The target is an IS3 family transposase from Bacillota.

Target sequence: MEITRPNHVWGVDITYLRMGRGFMYLFTIIDWFSRKVIDYELSSTLEKGFVIDCLKRALRHGKPAIINSDQGSHFTNADYLGLLKEYGIQVSMDGKGRATDNSRTERFFRALKYECIYLNEFENPKELRKGIRRYVTFYNTDR

Starting nanobody, numbered sequentially along its chain: DVQLVESGGGLVQPGGSLRLSCAASESIFRGYSMAWYRQGPGEQRELVAVIMDNGSPGYADSVKGRFTISRDNAKNMVYLLMSNLRPEDTAVYYCNREFKGPWGQGTQVTVSS

Computed backbone of the complex, before any changes:
């Protein structure tokens, strides 16, 4: 599939981020054309609500033709799929044998980890959230 | 087509040890963080331990100090050494990268006297 414009395809994914104690989950939405982070959210749990809330927030400002994800439980549940259907967004999922379909999101996660997370000692969710905010601003403007 | 195979589970007494193994395809494994998850009866799947592609580990509080995650990048293998096992550790254990699906069959760990 050829990506030809902003808001053609958004890629979504979840990763984990370490802290001095424990870890948090990061959900991220990336525009595949511009490679910019549209929005993100941190959570201490894998409850489906933080994904849905982040998507609703992002959709107030723009709508893609397609959202691509993997086949994880957050991206196959009825609330997620129902939200996308309500907005008329086509659902695309990484298939078997397409290990790199969502590579733009994975590239961002790697950059975030090596350029921010691994270089700092964030002790708590508040510090981690501030660090990520600064990094995403840098990533979207200067990178 | 299964790209992940978990093994090493079994029945063990409280206080015992087990070593779980995960064989992954290169496309799932190389360059990615890998993790072990578990799912007890009637529960949601939870993250137990994670190992970054650079070898840095992380652990859920409930297993810290008892479990050790490791990886062998040459063999595309991830391991979970479980020590001082408790009945609460009874679950099906799965490996995957960063919450990806589809999941393998998992390996059952049962801690019972």
């Amino acid at each position: 599939m050829e990506i030809t414009r902003p808001n053609h395809v958004w890629g979504v994914d979840i990763t984990y981020l370490r802290m001095g104690r424990g870890f948090m989950y990061l959900f991220t939405i990336i525009d595949w054309f511009s490679r910019k982070v549209i929005d993100y959210e941190l959570s201490s749990t894998l409850e489906k609500g933080f994904v849905i809330d982040c998507l609703k927030r992002a959709l107030r400002h723009g709508k893609p033709a397609i959202i691509n994800s993997d086949q994880g439980s957050h991206f196959t549940n009825a609330d997620y799929l129902g939200l996308l259907k309500e907005y008329g967004i086509q659902v695309s999922m990484d298939g078997k044998g397409r290990a790199t379909d969502n590579s733009r999101t994975e590239r961002f996660f790697r950059a975030l980890k090596y350029e921010c997370i691994y270089l700092n000692e964030f002790e708590n969710p508040k510090e981690l959230r501030k660090g990520i905010r600064r990094y995403v601003t840098f990533y979207n403007t200067d990178r | 087509d299964v790209q992940l195979v978990e093994s090493g589970g079994g029945l063990v007494q409280p206080g015992g040890s087990l070593r779980l193994s995960c064989a992954a395809s290169e496309s799932i494994f190389r360059g990615y963080s890998m993790a072990w998850y578990r799912q007890g009866p009637g529960e949601q799947r939870e993250l137990v331990a994670v190992i970054m592609d650079n070898g840095s580990p992380g652990y859920a509080d409930s297993v810290k100090g008892r479990f050790t995650i490791s990886r062998d990048n040459a063999k595309n293998m991830v391991y979970l050494l479980m020590s001082n096992l408790r009945p609460e550790d009874t679950a099906v254990y799965y490996c995957n990268r960063e919450f990806k699906g589809p999941w393998g069959q998992g390996t059952q760990v049962t801690v019972s006297s």

All structures and binding effects here are model predictions, not experimental findings.

Step 1 makes two swaps in the binder, Ser56→Asn + Arg97→Val. Judged against the starting design, which serves as the parent, the variant's predicted hold on the target is looser. In the parent, CDR2's Ser56 only grazes target Arg18, and CDR3's Arg97 grazes target Ala99. Such faint contacts do not explain the loss, and the variant cannot be placed reliably. Neither swap is kept.

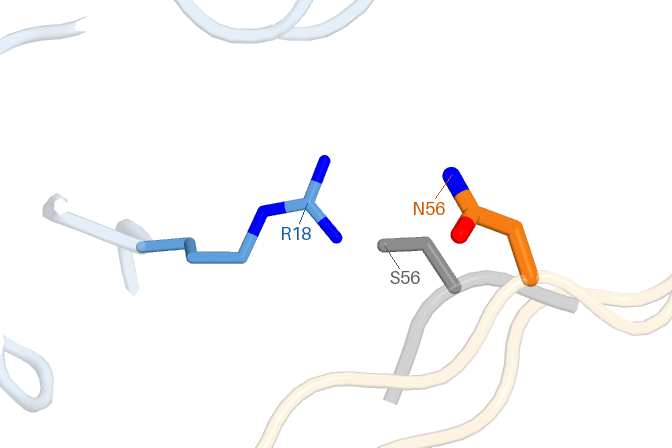
Ser56→Asn beside target Arg18, with the old side chain gray, the new one orange and the target blue. Here and below, any dashes link polar atoms that lie close in one sampled model; the discussion ignores those that don't recur across predictions.

In step 2, Met52→Ala + Glu98→Tyr likely loses to the parent on binding. CDR2's Met52 rests against target Arg18 and Tyr118, while CDR3's Glu98 hydrogen-bonds to target Thr15 and forms a salt bridge with Lys113. The variant's contacts are uncertain, but alanine offers less packing surface and tyrosine lacks the negative charge, so either could be responsible.

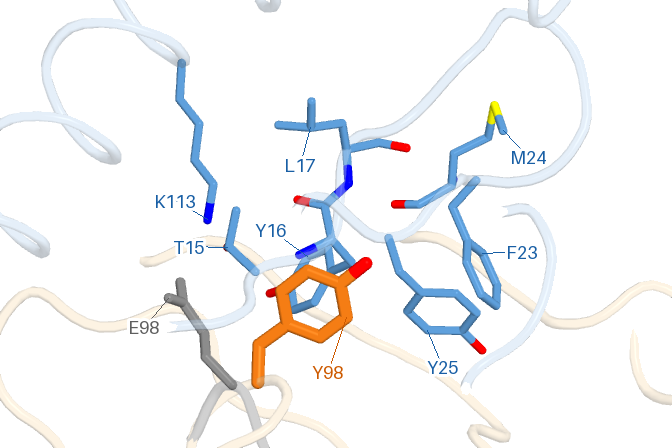
Glu98→Tyr, laid onto the parent's pose, near target residues including Thr15, Tyr16 and Lys113.

Step 3, Pro102→His in the binder's CDR3, is predicted to weaken binding. Pro102 has no lasting contact with the target, and the variant has no dependable pose, so contacts offer no explanation. Proline restricts the backbone and may help shape the loop.

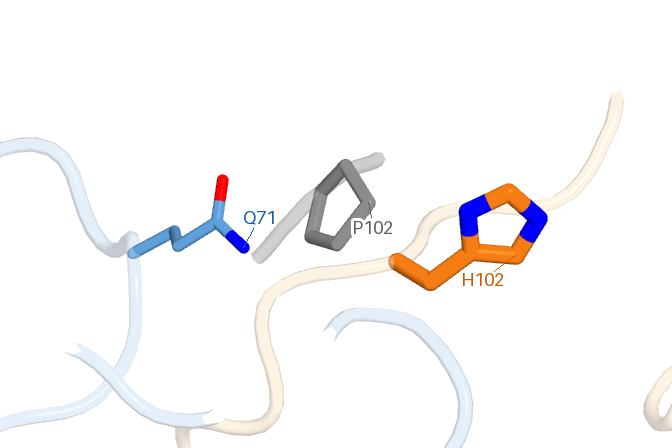
Pro102→His near target Gln71.

In step 4, the Asn54→Asp form of the binder is expected to grip less tightly. Asn54, in CDR2, lies against target Tyr118. Aspartate is similar in size, so the cost may come from putting a charge beside that ring, though its placement is uncertain. The starting design remains the parent.

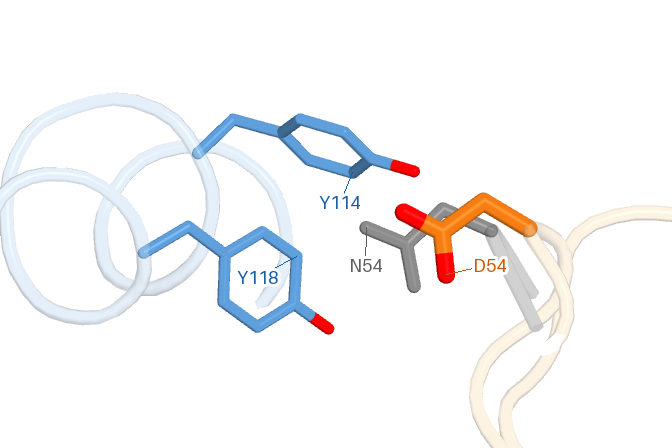
Asn54→Asp, laid onto the parent's pose, with target Tyr114 and Tyr118.

Step 5 makes Ser33→Glu in CDR1, and the variant's predicted hold is firmer than the parent's. Serine simply sits against target Tyr16. The longer glutamate keeps that contact, hydrogen-bonds to target Tyr16 and Tyr118, and forms a salt bridge with Lys113. The binder shifts, separating its Gly31 from target Arg110 and its Tyr32 from target Glu106, but the new polar network apparently outweighs those losses. This variant becomes the parent.

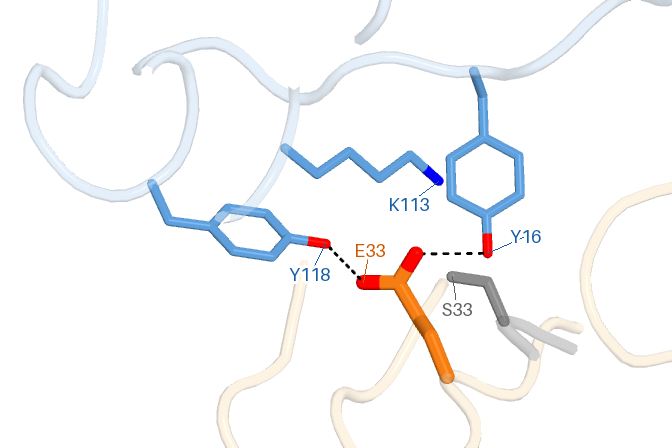
Ser33→Glu with target Tyr16, Lys113 and Tyr118.

Against this parent, step 6's Glu33→Ile likely loses on binding by a wide margin. No reliable pose emerges, but isoleucine's hydrocarbon side chain can neither hydrogen-bond to the target's tyrosines nor pair with its Lys113. The site appears to reward polar partners over bulk, and Glu33 stays.

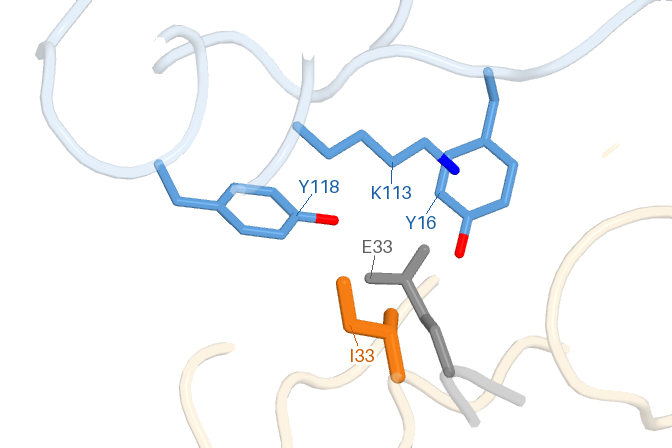
Glu33→Ile with target Tyr16, Lys113 and Tyr118.

Step 7, Met52→Leu + Gly101→Trp in the binder, is predicted to strengthen binding greatly. Leucine leans on target Tyr118 just as methionine does. In CDR3, where glycine makes no consistent contact, Trp101 spreads across target Asp70, Gln71, Gly72 and Lys96 and adds a backbone hydrogen bond to Asp70. Covering this patch with a broad ring plausibly drives the gain, although neither swap is tested alone on this parent. Both are carried forward.

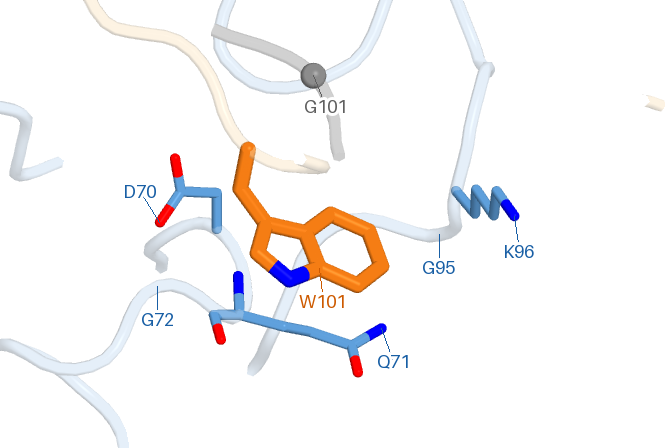
Gly101→Trp with target Asp70, Gln71, Gly72, Gly95 and Lys96, the old binder laid onto the new pose.

In step 8, the Glu33→Ser + Trp101→Gly form is expected to grip far less tightly. Its pose is unresolved, but it lacks both the carboxylate that pairs with target Lys113 and the ring that covers the patch around target Gln71. Only Leu52 now differs from the start, which suggests that leucine alone cannot sustain the gains. The parent stands.

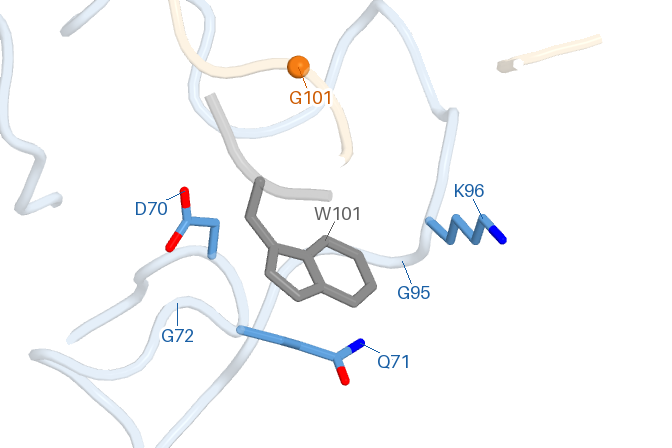
Trp101→Gly, laid onto the parent's pose, with target Asp70, Gln71, Gly72, Gly95 and Lys96.

Step 9 makes Gly58→Asp + Tyr59→Met in CDR2, and the modelled hold is looser than the parent's. Gly58 only brushes target Arg18 and Phe23, whereas aspartate forms a salt bridge with the first and packs against the second. Position 59 scarcely meets the target either way. The contacts do not explain the loss, and they show that an added salt bridge need not mean a better design. Both swaps are dropped.

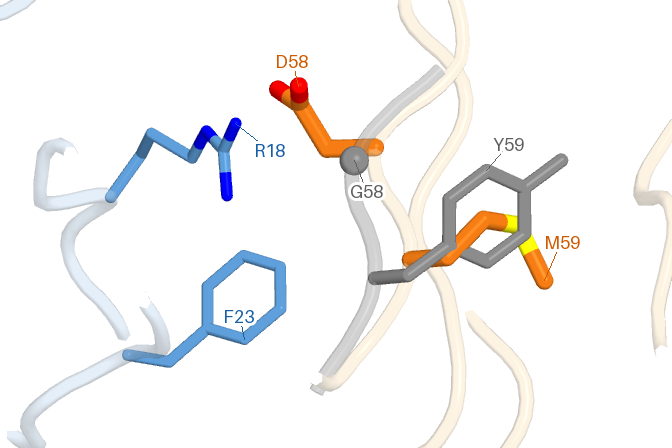
Gly58→Asp + Tyr59→Met with target Arg18 and Phe23.

In step 10, Pro57→Asn + Glu98→Arg likely loses to the parent on binding. Position 57, in CDR2, keeps its backbone hydrogen bond to target Arg18. Arg98 finds salt bridges with target Asp13 and Glu106 and new packing, but brings a positive charge close to target Lys113, glutamate's former partner. The binder also shifts, and its Glu33 loses its hydrogen bonds to the target's tyrosines. Repulsion and displacement may together outweigh the new contacts.

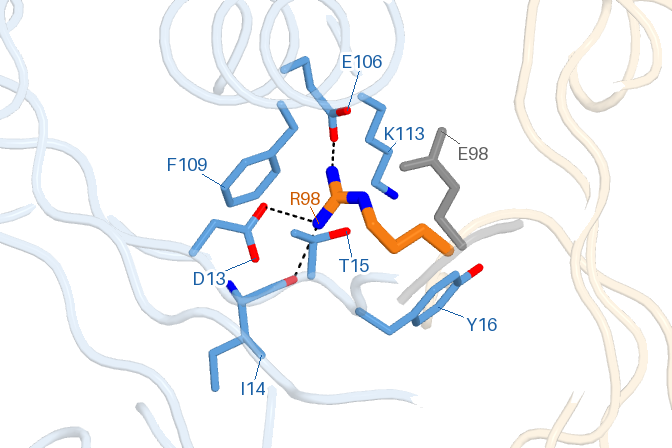
Glu98→Arg among target residues including Asp13, Glu106, Phe109 and Lys113.

Step 11, Arg97→Asn + Trp101→Ala in the binder's CDR3, is predicted to weaken binding sharply. In the current parent, Arg97 forms a salt bridge with target Glu106, and Trp101 covers the target's Gln71 patch. Neither shorter replacement keeps hold of the target. The binder moves, also breaking the bridge between its Glu98 and target Lys113. Both swaps may contribute, and neither is kept.

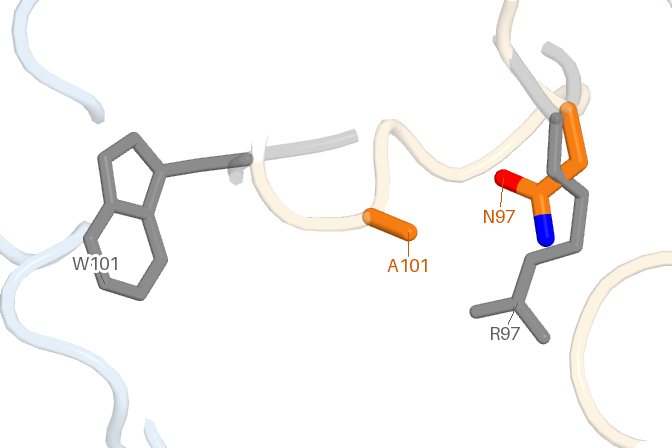
Arg97→Asn + Trp101→Ala, the old binder laid onto the new pose, with no target residue near enough to draw.

In step 12, the Glu33→Asp + Leu52→Ile form is expected to grip less tightly. Asp33 still hydrogen-bonds to target Tyr118 but no longer reaches Tyr16 or Lys113. Ile52 keeps its contact with target Tyr118 and adds Arg18. The shorter acid seems the likelier cause, suggesting that length matters alongside charge, though the paired swaps leave this unproven.

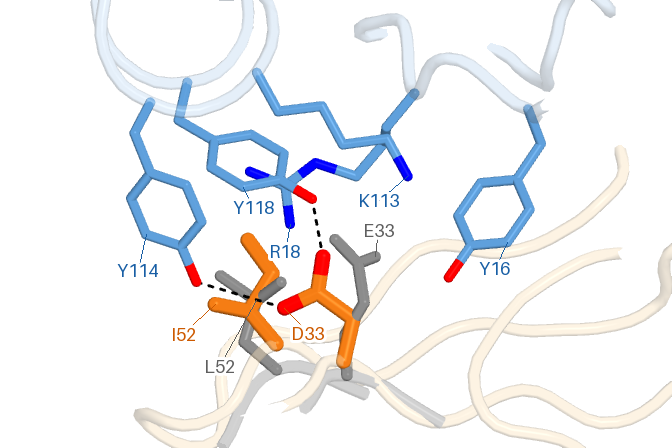
Glu33→Asp + Leu52→Ile with target Tyr16, Arg18, Lys113, Tyr114 and Tyr118.

Step 13 makes Phe99→Lys + Trp101→Thr in CDR3, and the predicted hold is far looser than the parent's. Phe99 nestles against target Ile14 and Leu46, a nonpolar surface ill suited to lysine, which only skims Ile14. Thr101 retains none of tryptophan's contacts. The pose shifts, and binder Lys100 loses its salt bridge with target Glu106. Removing both rings probably unseats the loop, and the step 7 design remains the parent.

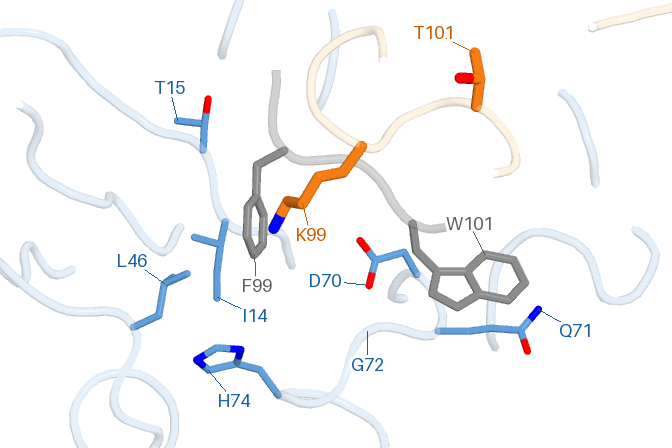
Phe99→Lys + Trp101→Thr among target residues including Ile14, Leu46, Asp70 and Gln71.

Against that parent, step 14's Pro57→Ala + Gly58→Ser likely wins on binding. Ser58 settles against target Phe23, which glycine hardly reaches. However, position 57 gives up its backbone hydrogen bond to target Arg18, and Trp101 loses its own to target Asp70. The added packing may help, but Asp58 also supplies it in step 9, so contacts explain this result only partly. Both swaps join the parent.

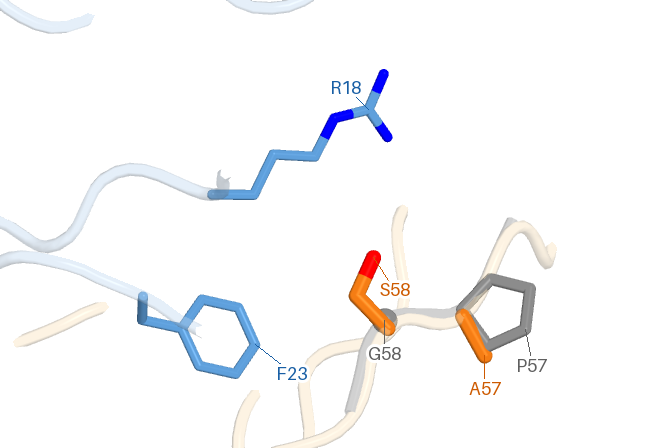
Pro57→Ala + Gly58→Ser with target Arg18 and Phe23.

Step 15, Glu98→Asp + Lys100→Tyr in the binder's CDR3, is predicted to strengthen binding. Position 98 trades its salt bridge with target Lys113 for a hydrogen bond to Thr15. Position 100 gives up bridges to target Asp13 and Glu106, instead hydrogen-bonding to the backbone of target Gly97 and resting on target Ala99. Nearby, binder Phe99 gains contact with target Thr15 and Tyr25, and Trp101 hydrogen-bonds to the backbone of target Gln71. A closer fit across the loop seems to repay the lost charge pairs, and both swaps are kept.

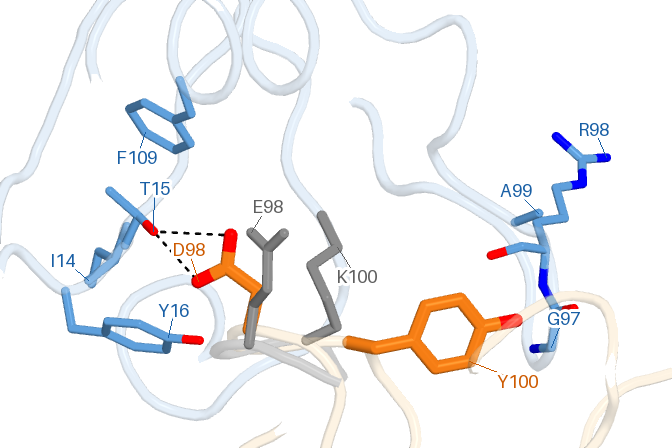
Glu98→Asp + Lys100→Tyr among target residues including Thr15, Tyr16, Gly97 and Ala99.

In step 16, the Phe99→Ile + Tyr100→Phe form is expected to grip far less tightly. Ile99 leaves the target surface of Ile14, Thr15, Tyr25 and Leu46 for Glu106 and Phe109. Phe100, lacking tyrosine's hydroxyl, loses the bond to target Gly97 and moves onto target Ile14. Binder Asp98 also loses its hydrogen bond to target Thr15. These modest chemical changes appear to rearrange CDR3 at a cost that new contacts elsewhere do not cover, so the parent stands.

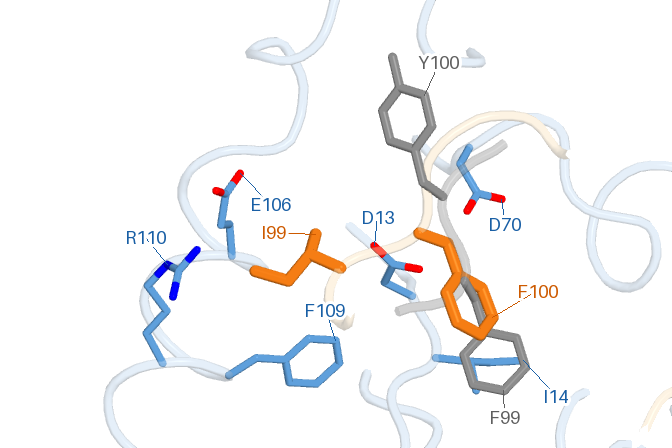
Phe99→Ile + Tyr100→Phe near target residues including Ile14, Glu106 and Phe109, the old binder laid onto the new pose.

The best design overall comes from step 15 and carries Ser33→Glu + Met52→Leu + Pro57→Ala + Gly58→Ser + Glu98→Asp + Lys100→Tyr + Gly101→Trp. Its predicted binding is far better than the starting design's, and its interface is modelled with confidence.

Final sequence: DVQLVESGGGLVQPGGSLRLSCAASESIFRGYEMAWYRQGPGEQRELVAVILDNGSASYADSVKGRFTISRDNAKNMVYLLMSNLRPEDTAVYYCNRDFYWPWGQGTQVTVSS

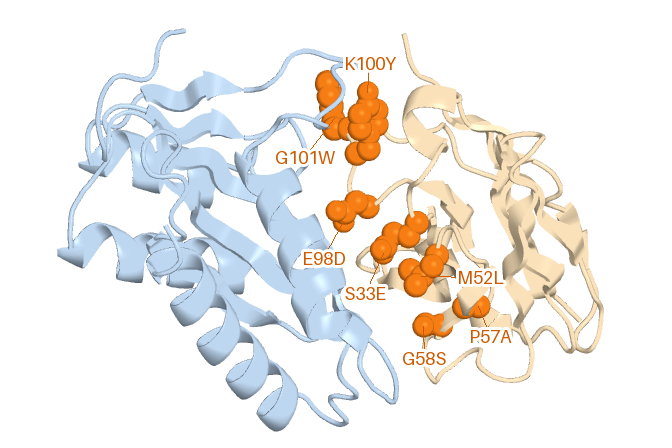
The whole final complex, with the target pale blue, the binder pale orange and side chains that differ from the start as orange spheres.

Against this target, the predictions favor a long acidic side chain at binder position 33, where glutamate engages target Tyr16, Lys113 and Tyr118. Single swaps support this preference directly. Paired swaps point to an aromatic run in CDR3: Phe99 on the surface around target Ile14, Tyr25 and Leu46, Tyr100 bonding to target Gly97, and Trp101 across target Asp70, Gln71 and Lys96. Beside them, the favored design has an acid at 98 for target Thr15 and arginine at 97 for target Glu106. In CDR2, it places leucine at 52 against target Tyr118 and small residues at 57 and 58, the latter against target Phe23. The binder's unchanged Leu47 and Val50 add nonpolar packing on target Tyr16 and Phe23.

The predictions disfavor a short or nonpolar residue at 33, aspartate at 54 and histidine at 102. They also go against variants that remove the CDR3 rings or bring a positive charge near target Lys113. Extra salt bridges are a poor guide here, since the modelled gains seem to depend on how well neighboring side chains fit the target together.